The target is an MBL fold metallo-hydrolase from Devosia.

Target sequence: MKFTWFGGTTIRIHIGGRILVADPAGVSGVDPEELVSGADATFALDGSLPEIDPVLWQPGRPGSMLDEDVLGEVTTHGLEGGALIAAVGEAPLLLLSQSVPKAGRWARDSVLVVFGDHGDQLAAQALERFGPRLIAVAGPDAVVERTFAAQRDRLDGTALVALEAGMALEV

Starting minibinder sequence: SEEERKRRQLERFKMTAELFEYLKEQGLVESVNPKYDEEDLSQSELSVRVRQADGSILPIRLRFDPNDSIYQ

Predicted structure:
Amino acid sequence: MKFTWFGGTTIRIHIGGRILVADPAGVSGVDPEELVSGADATFALDGSLPEIDPVLWQPGRPGSMLDEDVLGEVTTHGLEGGALIAAVGEAPLLLLSQSVPKAGRWARDSVLVVFGDHGDQLAAQALERFGPRLIAVAGPDAVVERTFAAQRDRLDGTALVALEAGMALEV
Amino acid sequence: SEEERKRRQLERFKMTAELFEYLKEQGLVESVNPKYDEEDLSQSELSVRVRQADGSILPIRLRFDPNDSIYQ
Repeated sequence: MKFTWFGGTTIRIHIGGRILVADPAGVSGVDPEELVSGADATFALDGSLPEIDPVLWQPGRPGSMLDEDVLGEVTTHGLEGGALIAAVGEAPLLLLSQSVPKAGRWARDSVLVVFGDHGDQLAAQALERFGPRLIAVAGPDAVVERTFAAQRDRLDGTALVALEAGMALEV
Repeated sequence: SEEERKRRQLERFKMTAELFEYLKEQGLVESVNPKYDEEDLSQSELSVRVRQADGSILPIRLRFDPNDSIYQ
């Protein structure tokens, strides 16, 4: 997967052969029409997505012949405090702005983006609760600095990345 | 301004690279391969191979977005 952060909760995502944009009008200085150009879908990170129970949810199983025609299918699920983006054959993508949910064992294989002024607290909770593959900090300088200072000696198998607006991460 | 945005992007790239170099010294990262192009940041890339808890390698790549035209 690949994603580019543009500020706030605005993010363009390439996952499962699809392109999605969260909150395309959420930042000044970025043209929403250019941002959604070529995108397959848009969604909001405002709690309006249909919610799932992240403890009961399971990722799709790759390699089934019955699932071959859904390889390009991407699902977007609401969570308390964020969203889950899922595609067969891709790591689960967690977009968190308000809270870290309880989740099933699949969260150990997830890629996280944490937004907002409390992103350092979200990152710390996700590390403790999940130990995900990667955490991308998409927030102000103070949040990035606090997160790196707090976690640099506690990382064991989790990648930690700081984003700036316009930077892309490929995982 | 465009110069301010590029400067901030380069600073974040360096911060992330420094963390991964530190983790490499601790044996938690296999490789850190920065590529800087100060004349064209869209050609700059940080490639890292991270050791995961299960012993597998997670390859990651951090780049500047080539779609700078959206910042009009």

All structures and outcomes described here are computed predictions that no experiment has verified.

Trial 1 makes the mutation Y71F in a loop near the binder's C-terminus, where Tyr71 rests on target Val30. The change is predicted to be harmless but brings no gain, so the starting design remains the template, the best design so far. Phe71 keeps the Val30 contact and also reaches target Phe6, Ala165 and Gly166. The hydroxyl appears dispensable, and wider contact here seems to add little.

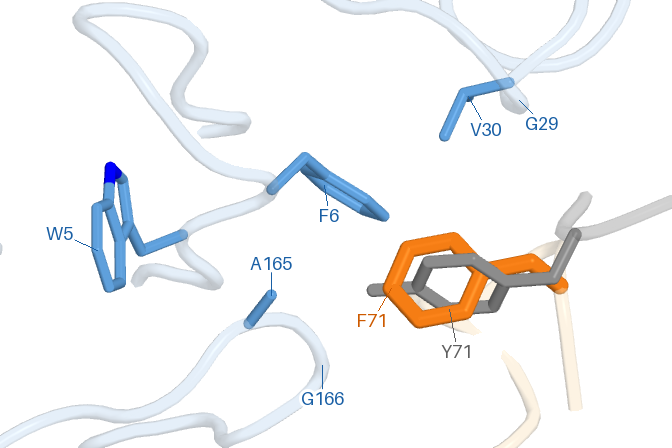
Y71F beside target Phe6, Val30, Ala165 and Gly166, with the old side chain gray, the new one orange and target residues blue. Here and below, any dashes link polar atoms that lie close in one sampled model; the discussion ignores those that don't recur across predictions.

Trial 2 tests Y22F+I70K. Tyr22, in the binder's first helix, lies against target Arg152 and hydrogen-bonds to Asp153, while Ile70 touches target Phe6, Val30 and Glu34 and pairs its backbone with Asp31. The predicted effect is neutral, and the template stays. Phe22 retains only Arg152 and Lys70 merely grazes Glu34, but binder Met15 and Leu19 now meet target Phe148 and Leu155, respectively. That nonpolar packing may offset the losses.

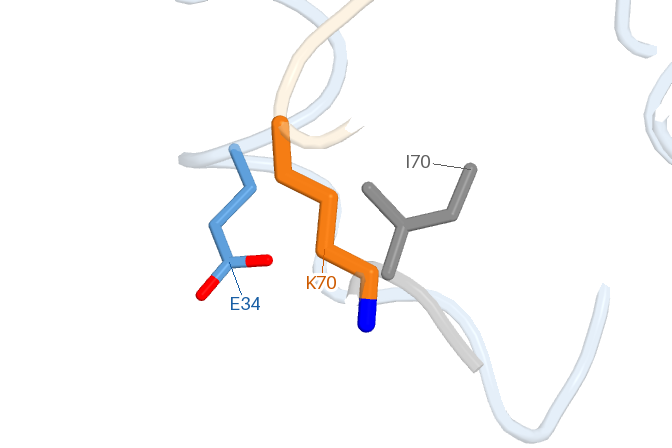
I70K near target Glu34, with the old binder laid onto the new pose.

Trial 3, Y71I, again replaces the tyrosine that leans on target Val30. It is predicted to be harmless and is not kept. Ile71 contacts target Phe6 instead, and neighboring Ile70 gains target Leu35 while losing its backbone bond to Asp31. This patch apparently accepts several hydrophobic shapes about equally.

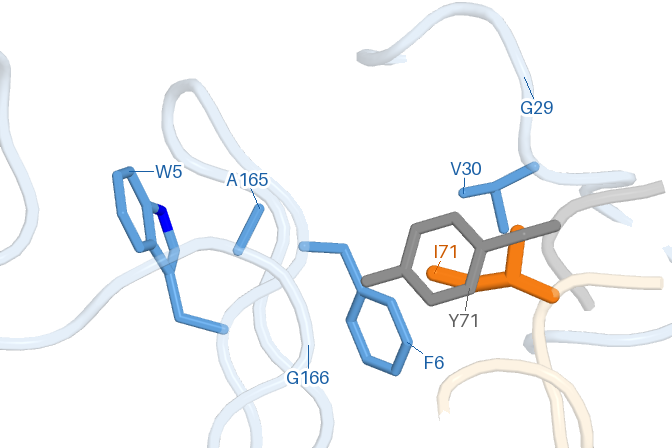
Y71I with target Trp5, Phe6, Gly29 and Val30.

In trial 4, F13Q+R51E alters helical Phe13, which brushes target Met167, and Arg51 on the second strand, which scarcely reaches target Gly157. The pair is predicted to make no real difference and is set aside. Both new residues remain marginal to the interface, which may explain why even a charge reversal is tolerated.

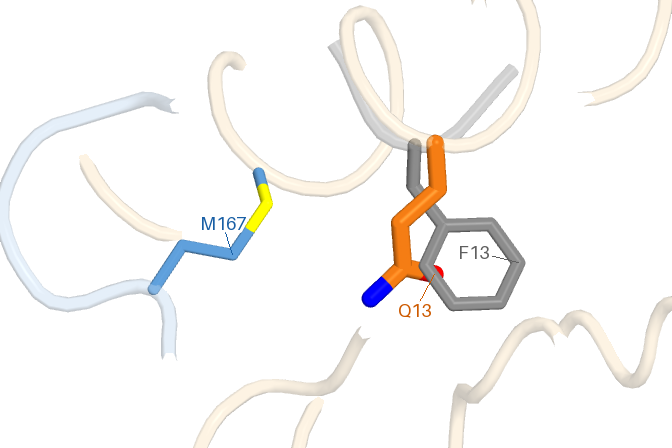
F13Q next to target Met167.

Trial 5 applies R51I to the same arginine at the fringe of target Gly157. The mutation is predicted to be helpful, and this variant becomes the template. Ile51 hardly touches the target either, so its own contacts do not explain the gain. Elsewhere, binder Arg12 bonds to the backbone of target Gly139, and binder Met15 and Leu19 meet target Phe148 and Leu155, but these contacts also appear in the neutral first trial. Perhaps the β-branched isoleucine stabilizes the strand better than arginine or glutamate does.

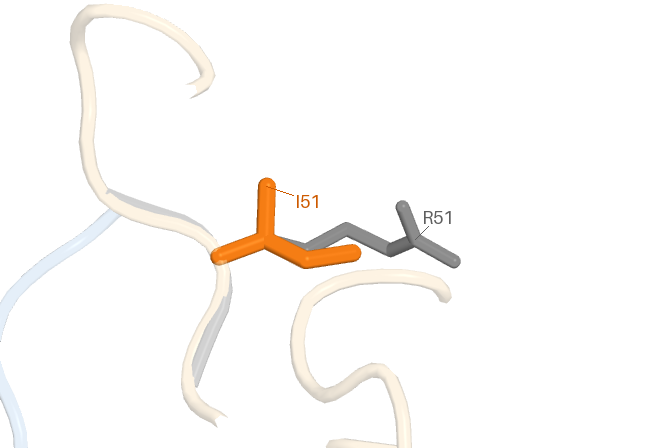
R51I, with no target residue close enough to be drawn.

Trial 6 combines E2K+F64P. Binder Glu2 has no stable target partner, and Phe64, at the end of the third strand, sits against target Met167. Together the mutations are predicted to be helpful, and both are carried forward. Lys2 remains free of steady contact, Pro64 only skims target Gly166 and Met167, and binder Phe13 settles onto Met167. A close approach between binder Glu11 and target Asp141 also disappears. Reduced repulsion or a backbone stiffened by proline could contribute, but neither mutation can be credited alone.

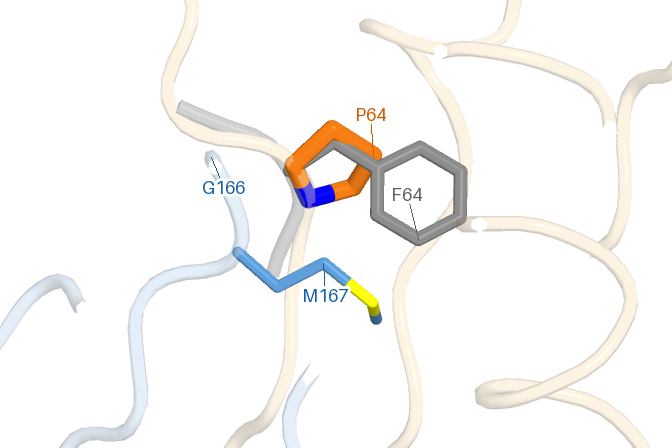
F64P beside target Gly166 and Met167.

Trial 7, L23Y+L62Y, replaces helical Leu23, which touches target Leu155, and Leu62, which lies on target Val161, Met167 and Leu169. The pair is predicted to be harmless, leaving the template unchanged. Tyr23 keeps Leu155 and hydrogen-bonds to the backbone of target Arg152. Tyr62 covers target Met167, Ala168 and Leu169 and bonds to the backbone of Ala162 and Glu164. Meanwhile binder Arg12 and Met15 lose target Val144, so the new bonds may come at the expense of helix packing.

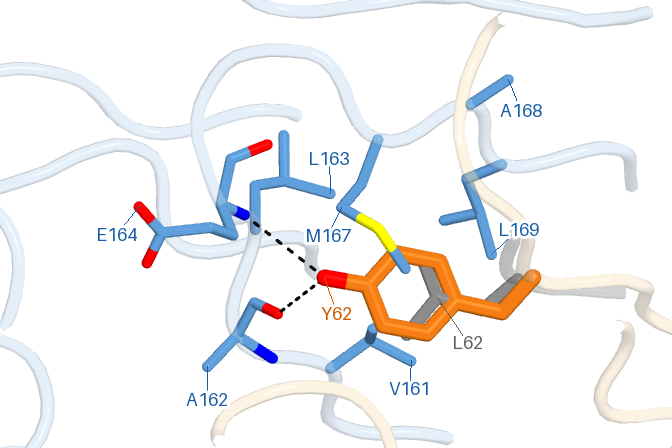
L62Y among target Val161, Ala162, Glu164, Met167 and Leu169.

Trial 8 makes K6R at a helix position with no lasting target contact. No appreciable effect is predicted, and the lysine is retained. Binder Arg6 likewise finds no steady partner, as might be expected of a conservative exchange outside the interface.

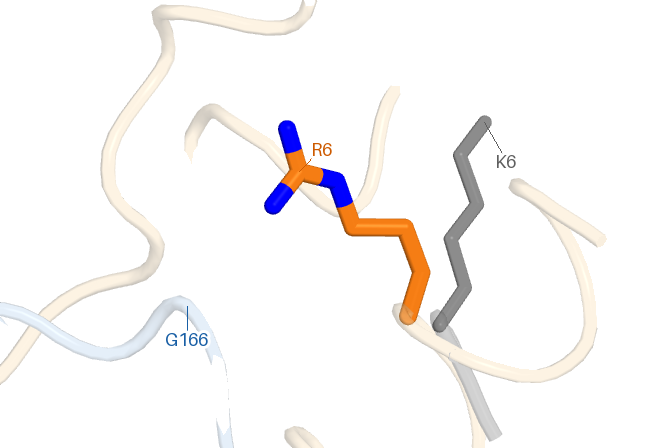
K6R shown with target Gly166.

Trial 9 introduces L28W+D65Y in the binder's loops. Leu28 touches target Asp156, while Asp65 hydrogen-bonds to target Thr4 and pairs its backbone with Gly166. The combination is predicted to be harmless and is not adopted. Trp28 adds target Gly157. Tyr65 gives up the Thr4 hydrogen bond but spreads over the target's Thr4, Phe6, Arg12 and Gly166, keeping the backbone pairing. The added aromatic surface may simply balance what is lost.

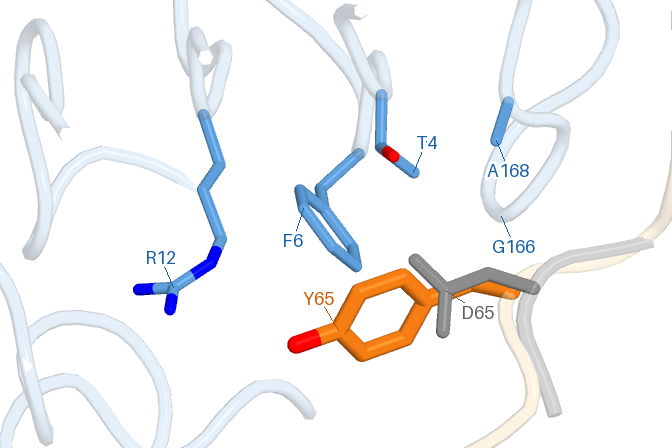
D65Y with target Thr4, Phe6, Arg12 and Gly166.

Trial 10 changes adjacent helical turns with F13L+T16N. Phe13 rests on target Met167, and Thr16 touches target Val161 while hydrogen-bonding to the backbone of Ala162. A helpful effect is predicted, and both mutations join the template. Leu13 still meets Met167, and Asn16 keeps the hydrogen bond while shifting its packing to Ala162. Binder Pro64 closes onto Met167, and binder Gln52 gains a bond to the backbone of target Gly157. The helix may sit more comfortably against the target's strand, although the separate contributions are unknown.

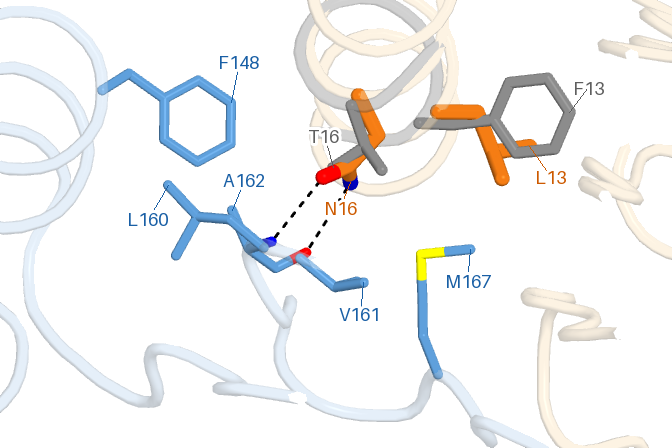
F13L+T16N facing target Val161, Ala162 and Met167.

Trial 11, R63A, shortens a third-strand residue whose main chain hydrogen-bonds to that of target Ala168. Losing the arginine is predicted to be harmless, and the template stands. Ala63 makes the same bond, suggesting that this position contributes mainly through its backbone.

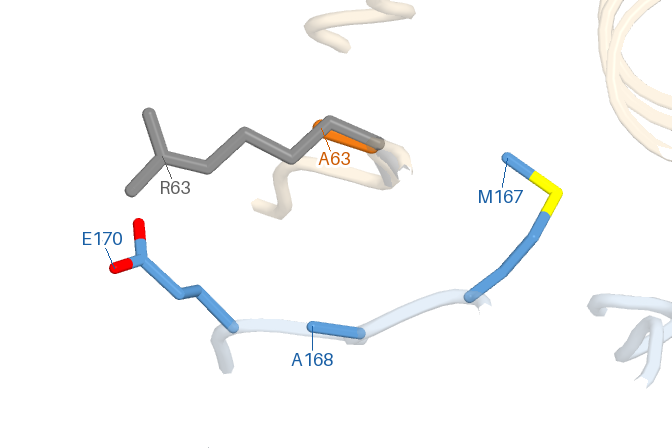
R63A opposite target Met167, Ala168 and Glu170.

Trial 12 tests L28M+S69K. In the current template, Leu28 lightly touches target Leu155 and Asp156, and Ser69 hydrogen-bonds to target Glu34. The prediction is neutral, so neither mutation is kept. Met28 settles against Leu155, while Lys69 lies along Glu34 without the hydrogen bond. No salt bridge is modelled, which may be why the complementary charge brings no evident reward.

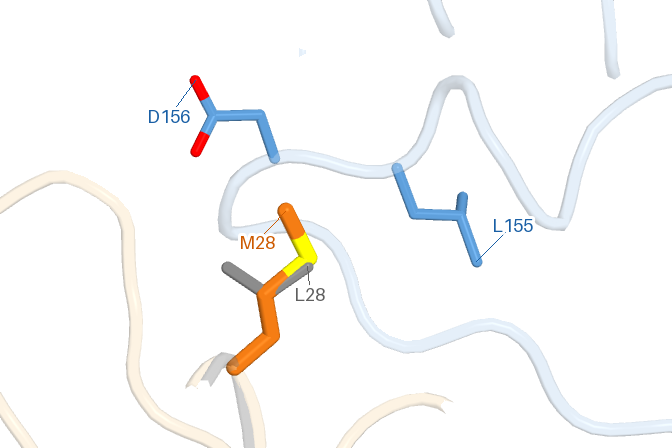
L28M near target Leu155 and Asp156.

Trial 13 places L58F+L62E on the third strand, where Leu58 contacts target Arg133, Leu134 and Val171, and Leu62 contacts target Met167 and Leu169. The pair is predicted to be severely harmful and is discarded. The variant cannot be placed reliably on the target, so its contacts are unknown. Burying a carboxylate against nonpolar side chains is a likely cause, though crowding by Phe58 cannot be excluded.

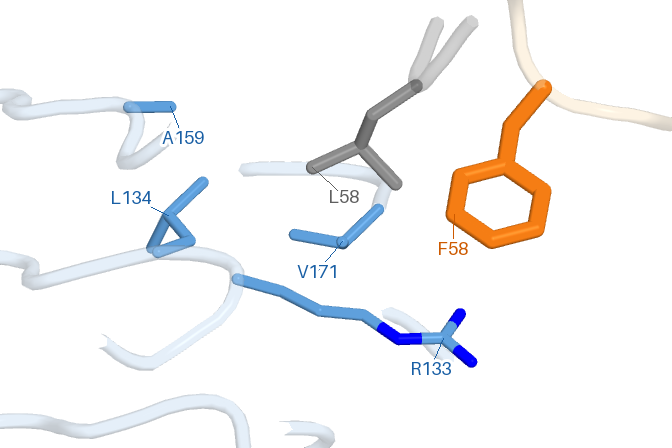
L58F near target Arg133, Leu134, Ala159 and Val171, with the variant laid onto the template's pose.

Trial 14, Y22H+R63A, replaces the tyrosine that rests on target Arg152 and bonds to Asp153, along with the arginine whose backbone pairs with target Ala168. These mutations are predicted to be harmless, and the template is retained. His22 hydrogen-bonds to both Arg152 and Asp153, and Ala63 preserves the strand pairing. Extra polar bonds here may do little more than replace bonds to water.

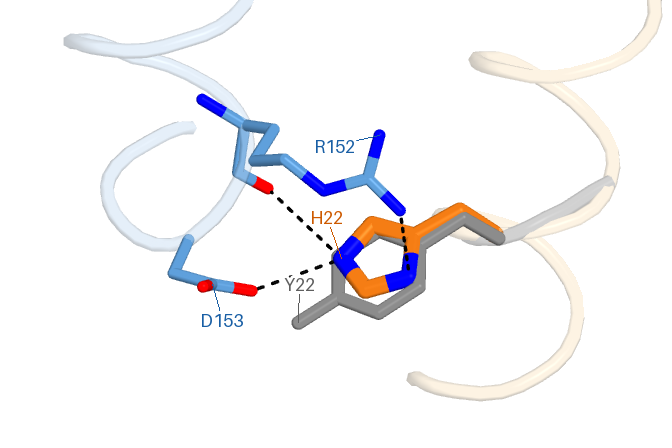
Y22H beside target Arg152 and Asp153.

Trial 15 makes L62R alone, replacing the leucine seated on target Met167 and Leu169. The predicted effect is very harmful, and the leucine stays. No trustworthy arrangement of the complex emerges. Since bulky but uncharged tyrosine is accommodated here, whereas variants carrying either charge fare far worse, the likely problem is the cost of stripping water from a charged group at a hydrophobic site.

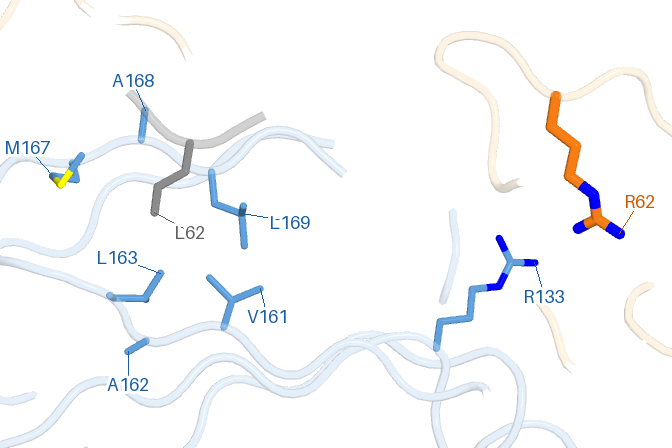
L62R among target Val161, Met167 and Leu169, with the variant laid onto the template's pose.

The best design overall is that of trial 10, which carries E2K+F13L+T16N+R51I+F64P and is predicted to be far better than the starting design.

Final sequence: SKEERKRRQLERLKMNAELFEYLKEQGLVESVNPKYDEEDLSQSELSVRVIQADGSILPIRLRPDPNDSIYQ

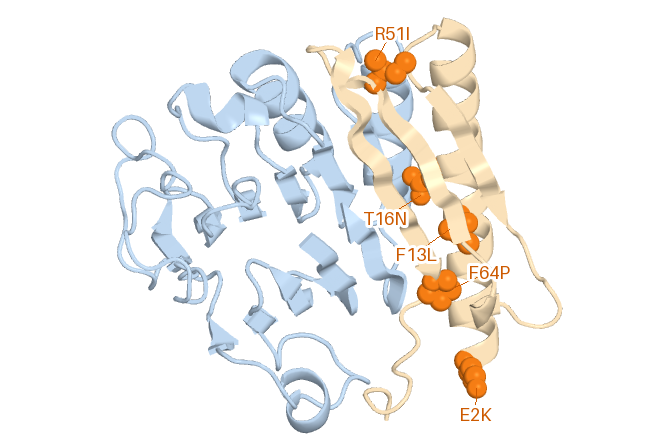
The final complex, with the target pale blue, the binder pale orange and side chains that differ from the start as orange spheres.

The predictions favor a binder that lays both a helix and a strand against this target. On the helix, Arg8 and Arg12 supply positive charge for target Asp141 and Glu164. Nonpolar side chains at binder positions 13, 15, 19, 20 and 23 cover target Met167, Val144, Phe148, Val161 and Leu155, and a small polar residue at position 16 bonds to the backbone of target Ala162, with Leu13 and Asn16 favored as a pair. The main chain at binder positions 61, 63 and 65 pairs with target Glu170, Ala168 and Gly166, while hydrophobic Leu58, Ile60 and Leu62 cover target Leu134, Val171, Met167 and Leu169.

The predictions also favor binder Ile51, and Pro64 together with Lys2, despite their limited direct contact. Binder positions 22, 28, 63, 65 and 69 to 71 tolerate the substitutions tried, but added bulk or hydrogen bonds there bring no predicted gain. What most needs avoiding is a charged side chain at binder position 62, where the target's Met167 and Leu169 appear to require an uncharged, largely hydrophobic partner.